# Mutating a nanobody against an HxlR-family regulator

The starting design is a nanobody modelled against a bacterial transcriptional regulator of the HxlR family, where it lies across helices and the neighbouring strands.

Target: MYSIDDKDYPCSTSVAMRFIGGKWKAAILIHLRDKKRYSELRKELGNITERTLSLQLKELEADGVVIRTVLTDKPPLRVEYELSKFGQTLIPLLDTISAFGREIAKNSDKVIIVQKECSMLNEQ

Starting design: QLQLVESGGGLVQAGGSLRLSCTASGSTYGMGWFRQGPGKEREFVAYIQWIGGRTYYADSVKGRFTISRDNAKNTLYLQMNSLKSEDTAVYYCAAEDDDFPENFVWGKGTRVTVSS

The binder's long third loop, including Asp98 to Glu102, meets a largely charged stretch of the target that includes Arg37, Glu50, Arg51 and Lys58. Aromatic binder residues, among them Phe44, Tyr47 and Tyr56, cover the target's Val70, Thr72 and Leu77. Numbering is sequential along each chain and follows no antibody scheme. All structures and effects here come from a structural model, so they are plausible predictions that no experiment has checked. Each step mutates the parent, meaning the best binder so far, and is compared with it.

1. What happens with phenylalanine in place of Asp98, proline in place of Asp99 and isoleucine in place of Phe104? Computed binding goes down sharply. In the parent, Asp98 forms a salt bridge with target Lys58, Asp99 rests against target Arg51, and Phe104 covers target Leu77. The variant cannot be placed reliably, and no single mutation can be blamed.

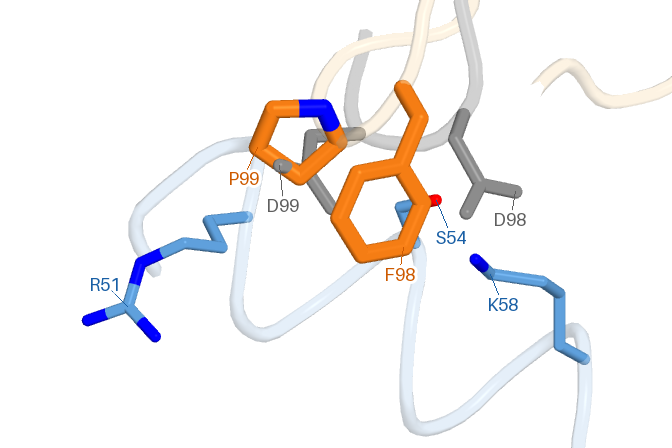
Phenylalanine in place of Asp98 and proline in place of Asp99, overlaid on the parent's pose, with old side chains gray, new ones orange, and target Arg51, Ser54 and Lys58 blue. Here and below, any dashes link polar atoms that lie close in one sampled model; the discussion ignores those that don't recur across predictions.

2. How does the design fare with tryptophan in place of Tyr29, phenylalanine in place of Asp98 and histidine in place of Phe100? It is predicted to bind better and becomes the parent. Trp29 loses tyrosine's hydrogen bond to target Glu61 but adds Ser54 to its contacts with the target's Lys58 and Arg68. Phe98 trades a salt bridge and backbone hydrogen bonds for packing against target Ser54, Leu55 and Lys58, while His100 loses hold of target Glu50. Broader nonpolar coverage of the helix may explain the shared gain.

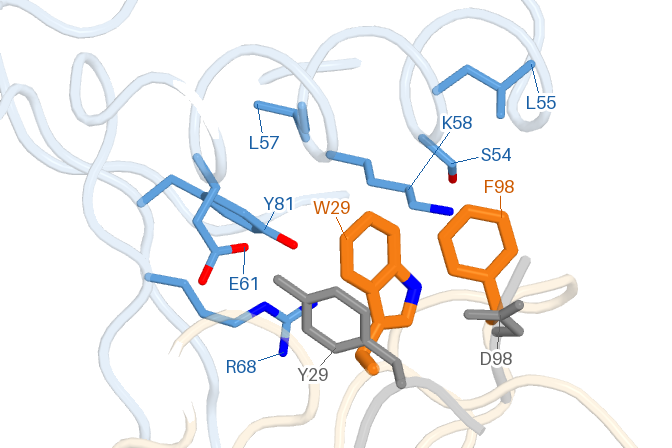
Tryptophan in place of Tyr29 and phenylalanine in place of Asp98, near target Ser54, Leu55, Lys58, Glu61 and Arg68.

3. What does glycine in place of Glu102 do? It is predicted to be severely damaging. In this parent, Glu102 pairs with target Arg37 and hydrogen-bonds to the target's Tyr38 and Ser39. Glycine leaves no dependable pose, suggesting that the glutamate anchors the loop.

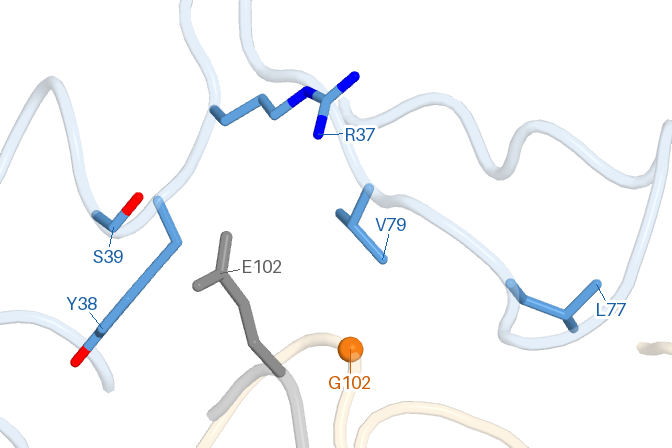
Glycine in place of Glu102, beside target Arg37, Tyr38 and Ser39.

4. What about proline in place of Asp99, on its own? The variant is far more likely to bind, by the model, and is the new parent. Asp99 only grazes target Glu50, whereas Pro99 lies against target Arg51 and makes a backbone hydrogen bond to target Ser54. The binder's His100 and Pro101 now engage that Glu50, although a few contacts elsewhere lapse. Proline restricts the backbone and may hold the loop in a shape that fits the helix.

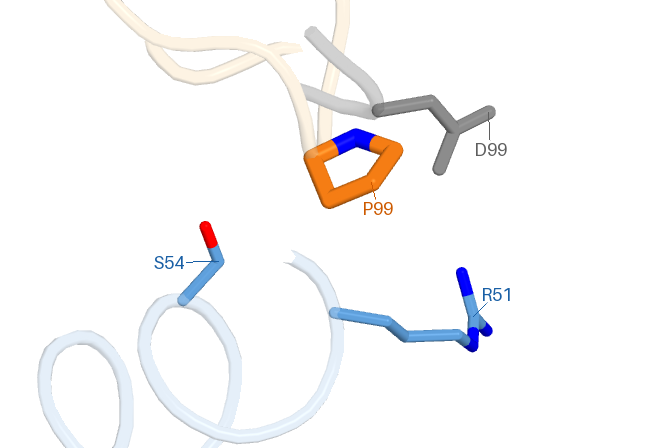
Proline in place of Asp99, with target Arg51 and Ser54.

5. Does alanine in place of Pro101 make a difference? It is far inferior by the score. Pro101 sits against the target's Tyr38 and Glu50, while alanine meets target Val79 instead. The proline ring probably supplies both packing and loop shape that a methyl group cannot.

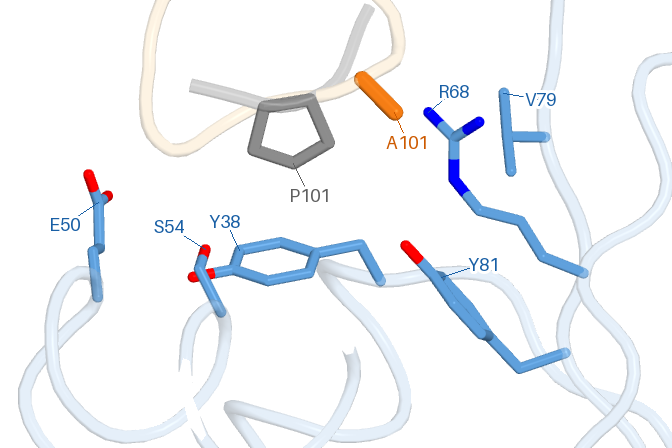
Alanine in place of Pro101, among target Tyr38, Glu50 and Val79.

6. How does valine in place of Tyr56 perform? It is predicted to bind much worse. Tyr56 contacts target Val70 and Thr72 and hydrogen-bonds to the backbone of the former. Valine keeps only the Thr72 contact, and the binder's Phe44, Gln49 and Arg54 also lose interactions. Reaching this strand seems to take a long side chain with a polar tip.

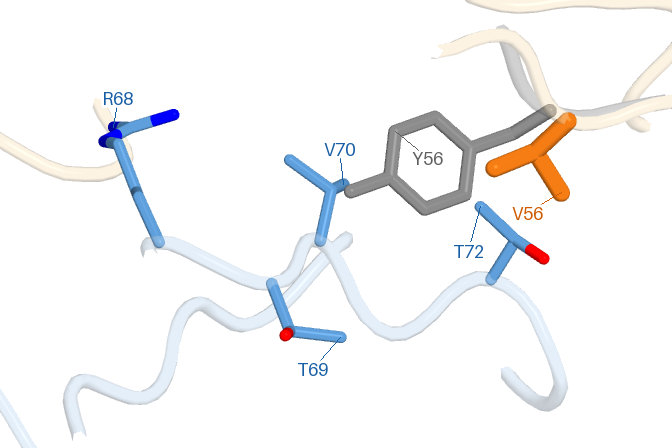
Valine in place of Tyr56, next to target Thr69, Val70 and Thr72.

7. What follows from tryptophan in place of Arg54, phenylalanine in place of Glu96 and tyrosine in place of Phe98? Computed binding drops steeply. The parent's Arg54 hydrogen-bonds to target Thr69, its Glu96 forms a salt bridge with target Arg68, and its Phe98 lies on the helix. The variant has no trustworthy placement. Swapping charged partners for bulky rings is a possible cause, but the effects are not separated.

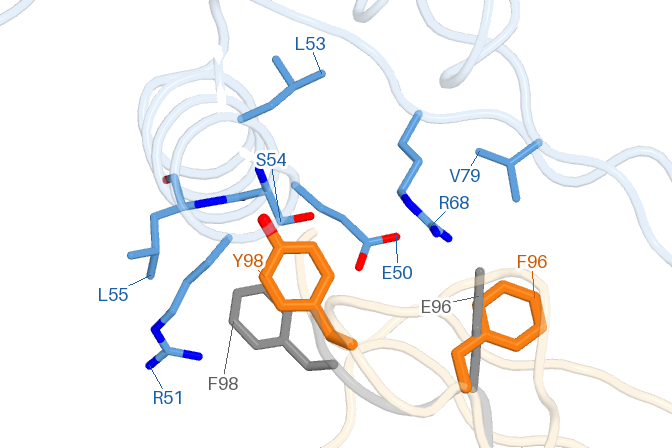
Phenylalanine in place of Glu96 and tyrosine in place of Phe98, overlaid on the parent's pose near target Ser54, Leu55 and Arg68.

8. What is the effect of isoleucine in place of Glu102? The model makes this variant less likely to bind. Glu102 now has a salt bridge with target Arg37 and a hydrogen bond to the backbone of target Val79. Isoleucine fits against the target's Leu77, Arg78 and Val79, but that packing apparently does not repay the lost polar bonds.

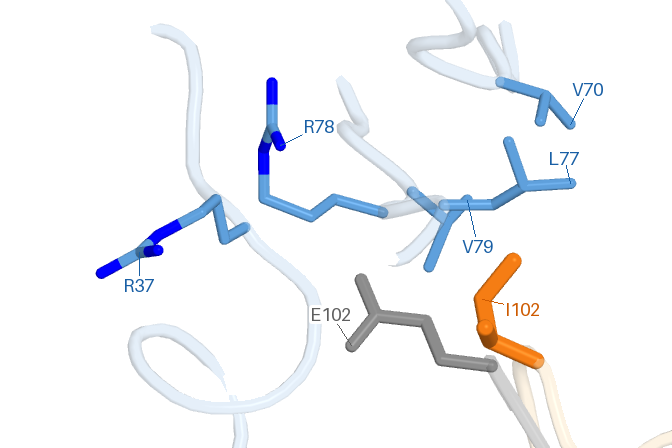
Isoleucine in place of Glu102, with target Arg37, Leu77, Arg78 and Val79.

9. And glycine in place of Glu102, now that the parent has Pro99? It is predicted to bind worse. The bridge to target Arg37 disappears, and glycine merely brushes target Val79. The penalty is milder than in step 3, perhaps because the proline-bearing loop depends less on this anchor.

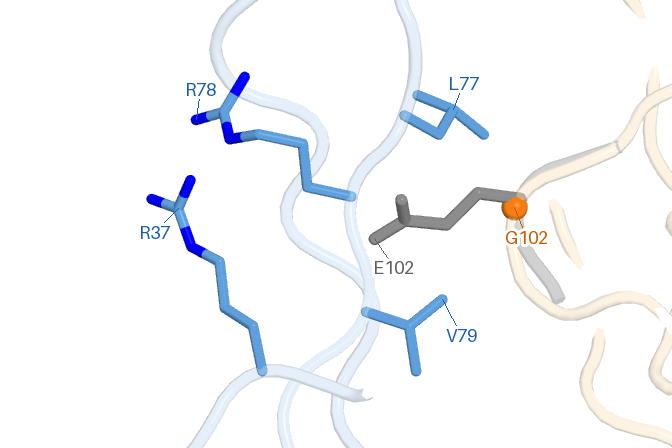
Glycine in place of Glu102, near target Arg37, Arg78 and Val79.

10. What comes of tyrosine in place of Phe98 alone? It is predicted to be tolerated, with about the same result, and the parent stays. Tyrosine keeps contact with target Lys58 but leaves the target's Ser54 and Leu55. Meanwhile, binder Trp29 regains target Lys58 and binder Tyr47 regains target Leu77, which may compensate. This points toward the other two mutations as the trouble in step 7.

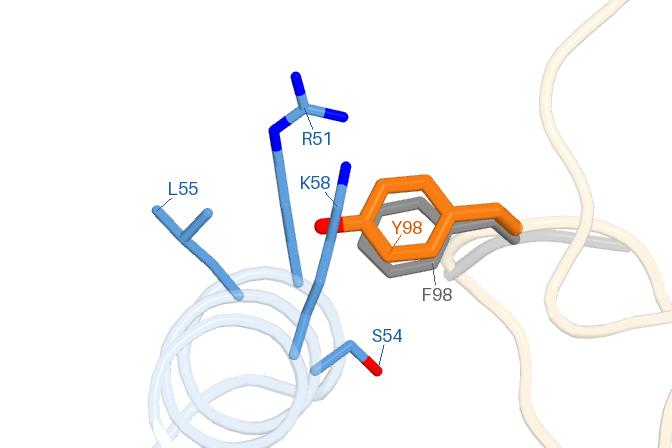
Tyrosine in place of Phe98, beside target Ser54, Leu55 and Lys58.

11. How does asparagine in place of Tyr56 compare? It is inferior by the score. Like valine, it touches target Thr72 but loses both the packing and the hydrogen bond at target Val70. Asparagine is polar, so the missing property is probably tyrosine's reach or its ring.

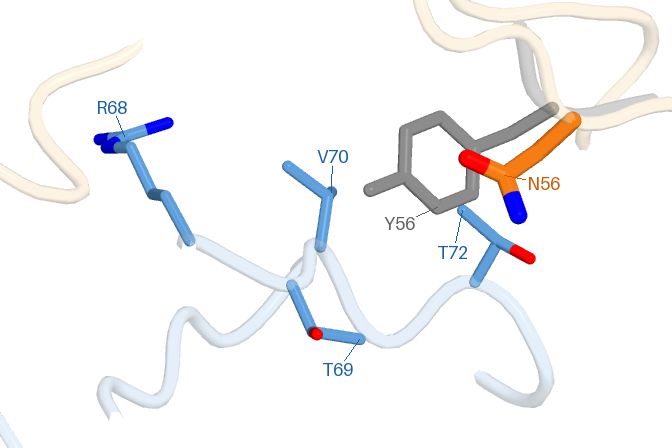
Asparagine in place of Tyr56, with target Thr69, Val70 and Thr72.

12. What if the loop takes aspartate in place of Pro99, valine in place of His100 and glycine in place of Glu102? Together they are predicted to be highly damaging. Asp99 forms a salt bridge with target Arg51, but proline's backbone bond to target Ser54 is gone. Val100 lacks histidine's hydrogen bond to target Glu50, and Gly102 cannot pair with target Arg37. The new charge pair appears too little to offset these losses.

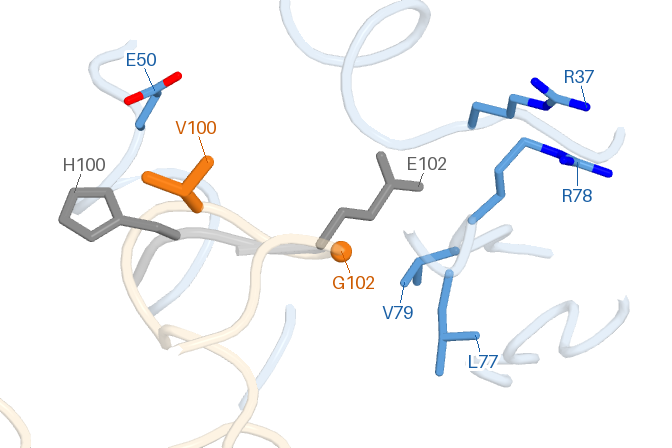
Valine in place of His100 and glycine in place of Glu102, near target Arg37, Glu50 and Val79.

13. Where does tyrosine in place of Glu96 lead? Computed binding goes far down. The salt bridge with target Arg68 is removed, and the model finds no convincing arrangement. The lost charge, the added bulk or both may be responsible, which also fits the phenylalanine in step 7.

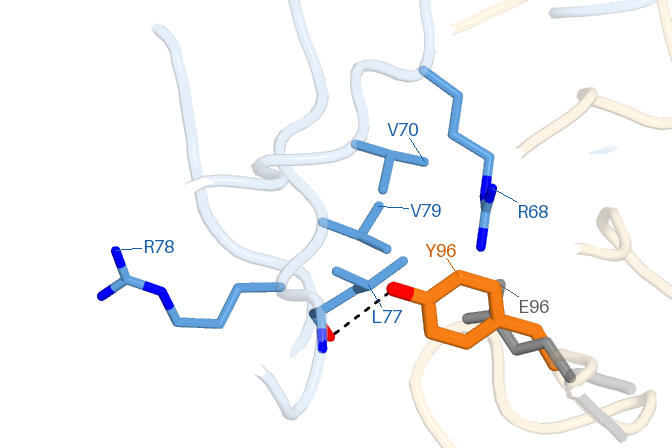
Tyrosine in place of Glu96, with target Arg68, Val70 and Val79.

14. What results from valine in place of Tyr47, arginine in place of Ile51 and valine in place of Tyr56? The design is much less likely to bind, by the model, and its position becomes uncertain. Both parent tyrosines cover target Val70, while Ile51 nestles against the target's Lys58, Glu61 and Ala62. Val56 is already costly alone, so the part played by the other mutations is unknown.

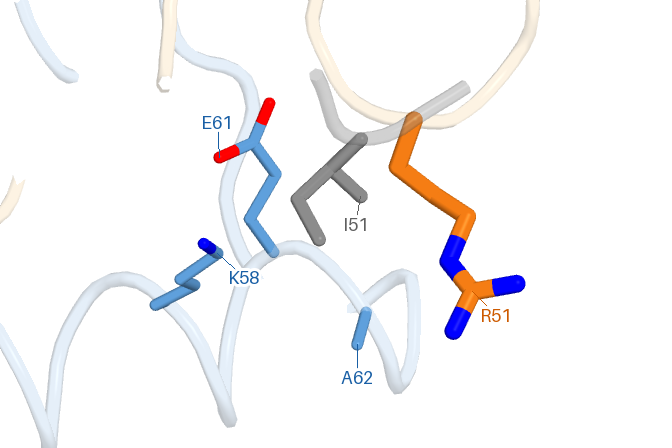
Arginine in place of Ile51, beside target Lys58, Glu61 and Ala62.

15. Does serine in place of Gly52 matter? It is predicted to be advantageous and is carried forward. Glycine has no lasting contact with the target, and serine only skims target Glu61. Elsewhere, binder Gln49 gains a hydrogen bond to target Arg68, and binder Tyr47 returns to target Leu77. Serine's own contact hardly explains the gain, so the effect may be indirect.

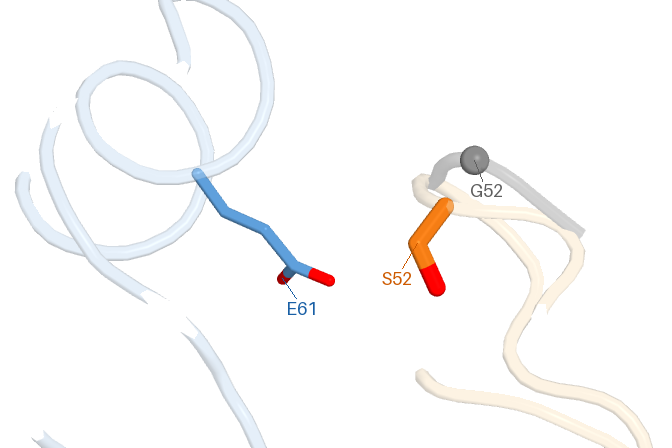
Serine in place of Gly52, near target Glu61.

16. What changes with threonine in place of Pro99? The variant is predicted to bind far worse. Proline's packing against target Arg51 and its backbone bond to target Ser54 give way to glancing contacts, and binder His100 no longer packs against target Glu50. New contacts by the binder's Trp29 and Phe98 do not make up for this, consistent with proline shaping the loop.

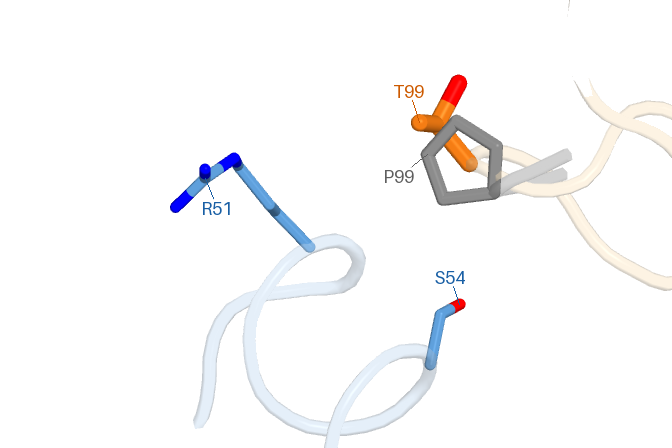
Threonine in place of Pro99, with target Arg51 and Ser54.

17. How does leucine in place of Phe98 turn out? It is greatly inferior by the score. Phe98 spreads over the target's Ser54, Leu55 and Lys58, whereas the leucine variant cannot be positioned with confidence. Since tyrosine is tolerated, this version of the loop seems to need a flat ring here, beyond nonpolar character alone.

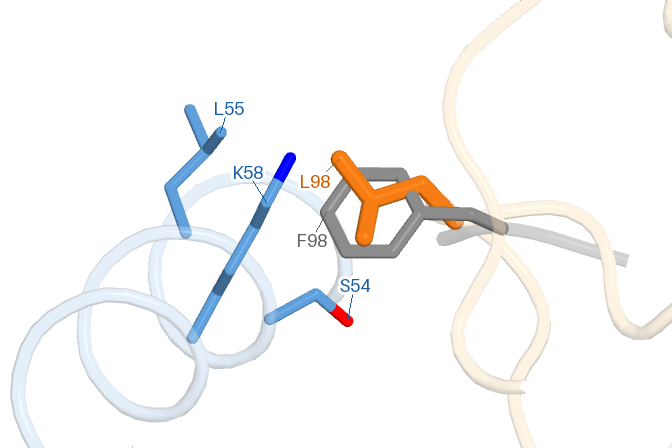
Leucine in place of Phe98, next to target Ser54, Leu55 and Lys58.

The best design overall comes from step 15. It has tryptophan in place of Tyr29, serine in place of Gly52, phenylalanine in place of Asp98, proline in place of Asp99 and histidine in place of Phe100. Its interface is modelled with confidence, and it is predicted to bind far better than the start.

Final design: QLQLVESGGGLVQAGGSLRLSCTASGSTWGMGWFRQGPGKEREFVAYIQWISGRTYYADSVKGRFTISRDNAKNTLYLQMNSLKSEDTAVYYCAAEDFPHPENFVWGKGTRVTVSS

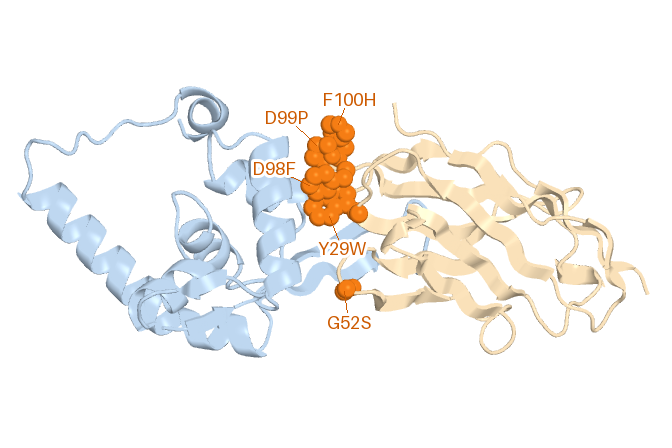
The whole final complex, with the target pale blue, the binder pale orange and side chains that differ from the start as orange spheres.

Against the target's helices, the predictions favor a binder with an aromatic ring at 98 and prolines at 99 and 101. Trp29 and His100 belong to this arrangement too, though neither is tested alone. They also favor glutamates at binder positions 96 and 102, facing target Arg68 and Arg37, and tyrosine at 56 to reach the backbone of target Val70. Serine is preferred over glycine at binder position 52, possibly for its effect on nearby residues.

The predictions argue against removing either glutamate, replacing either proline, shortening the side chain at 56 or putting leucine at 98. Added nonpolar packing appears to suit the helix around target Leu55, but does not stand in for the charge pairs at target Arg37 and Arg68.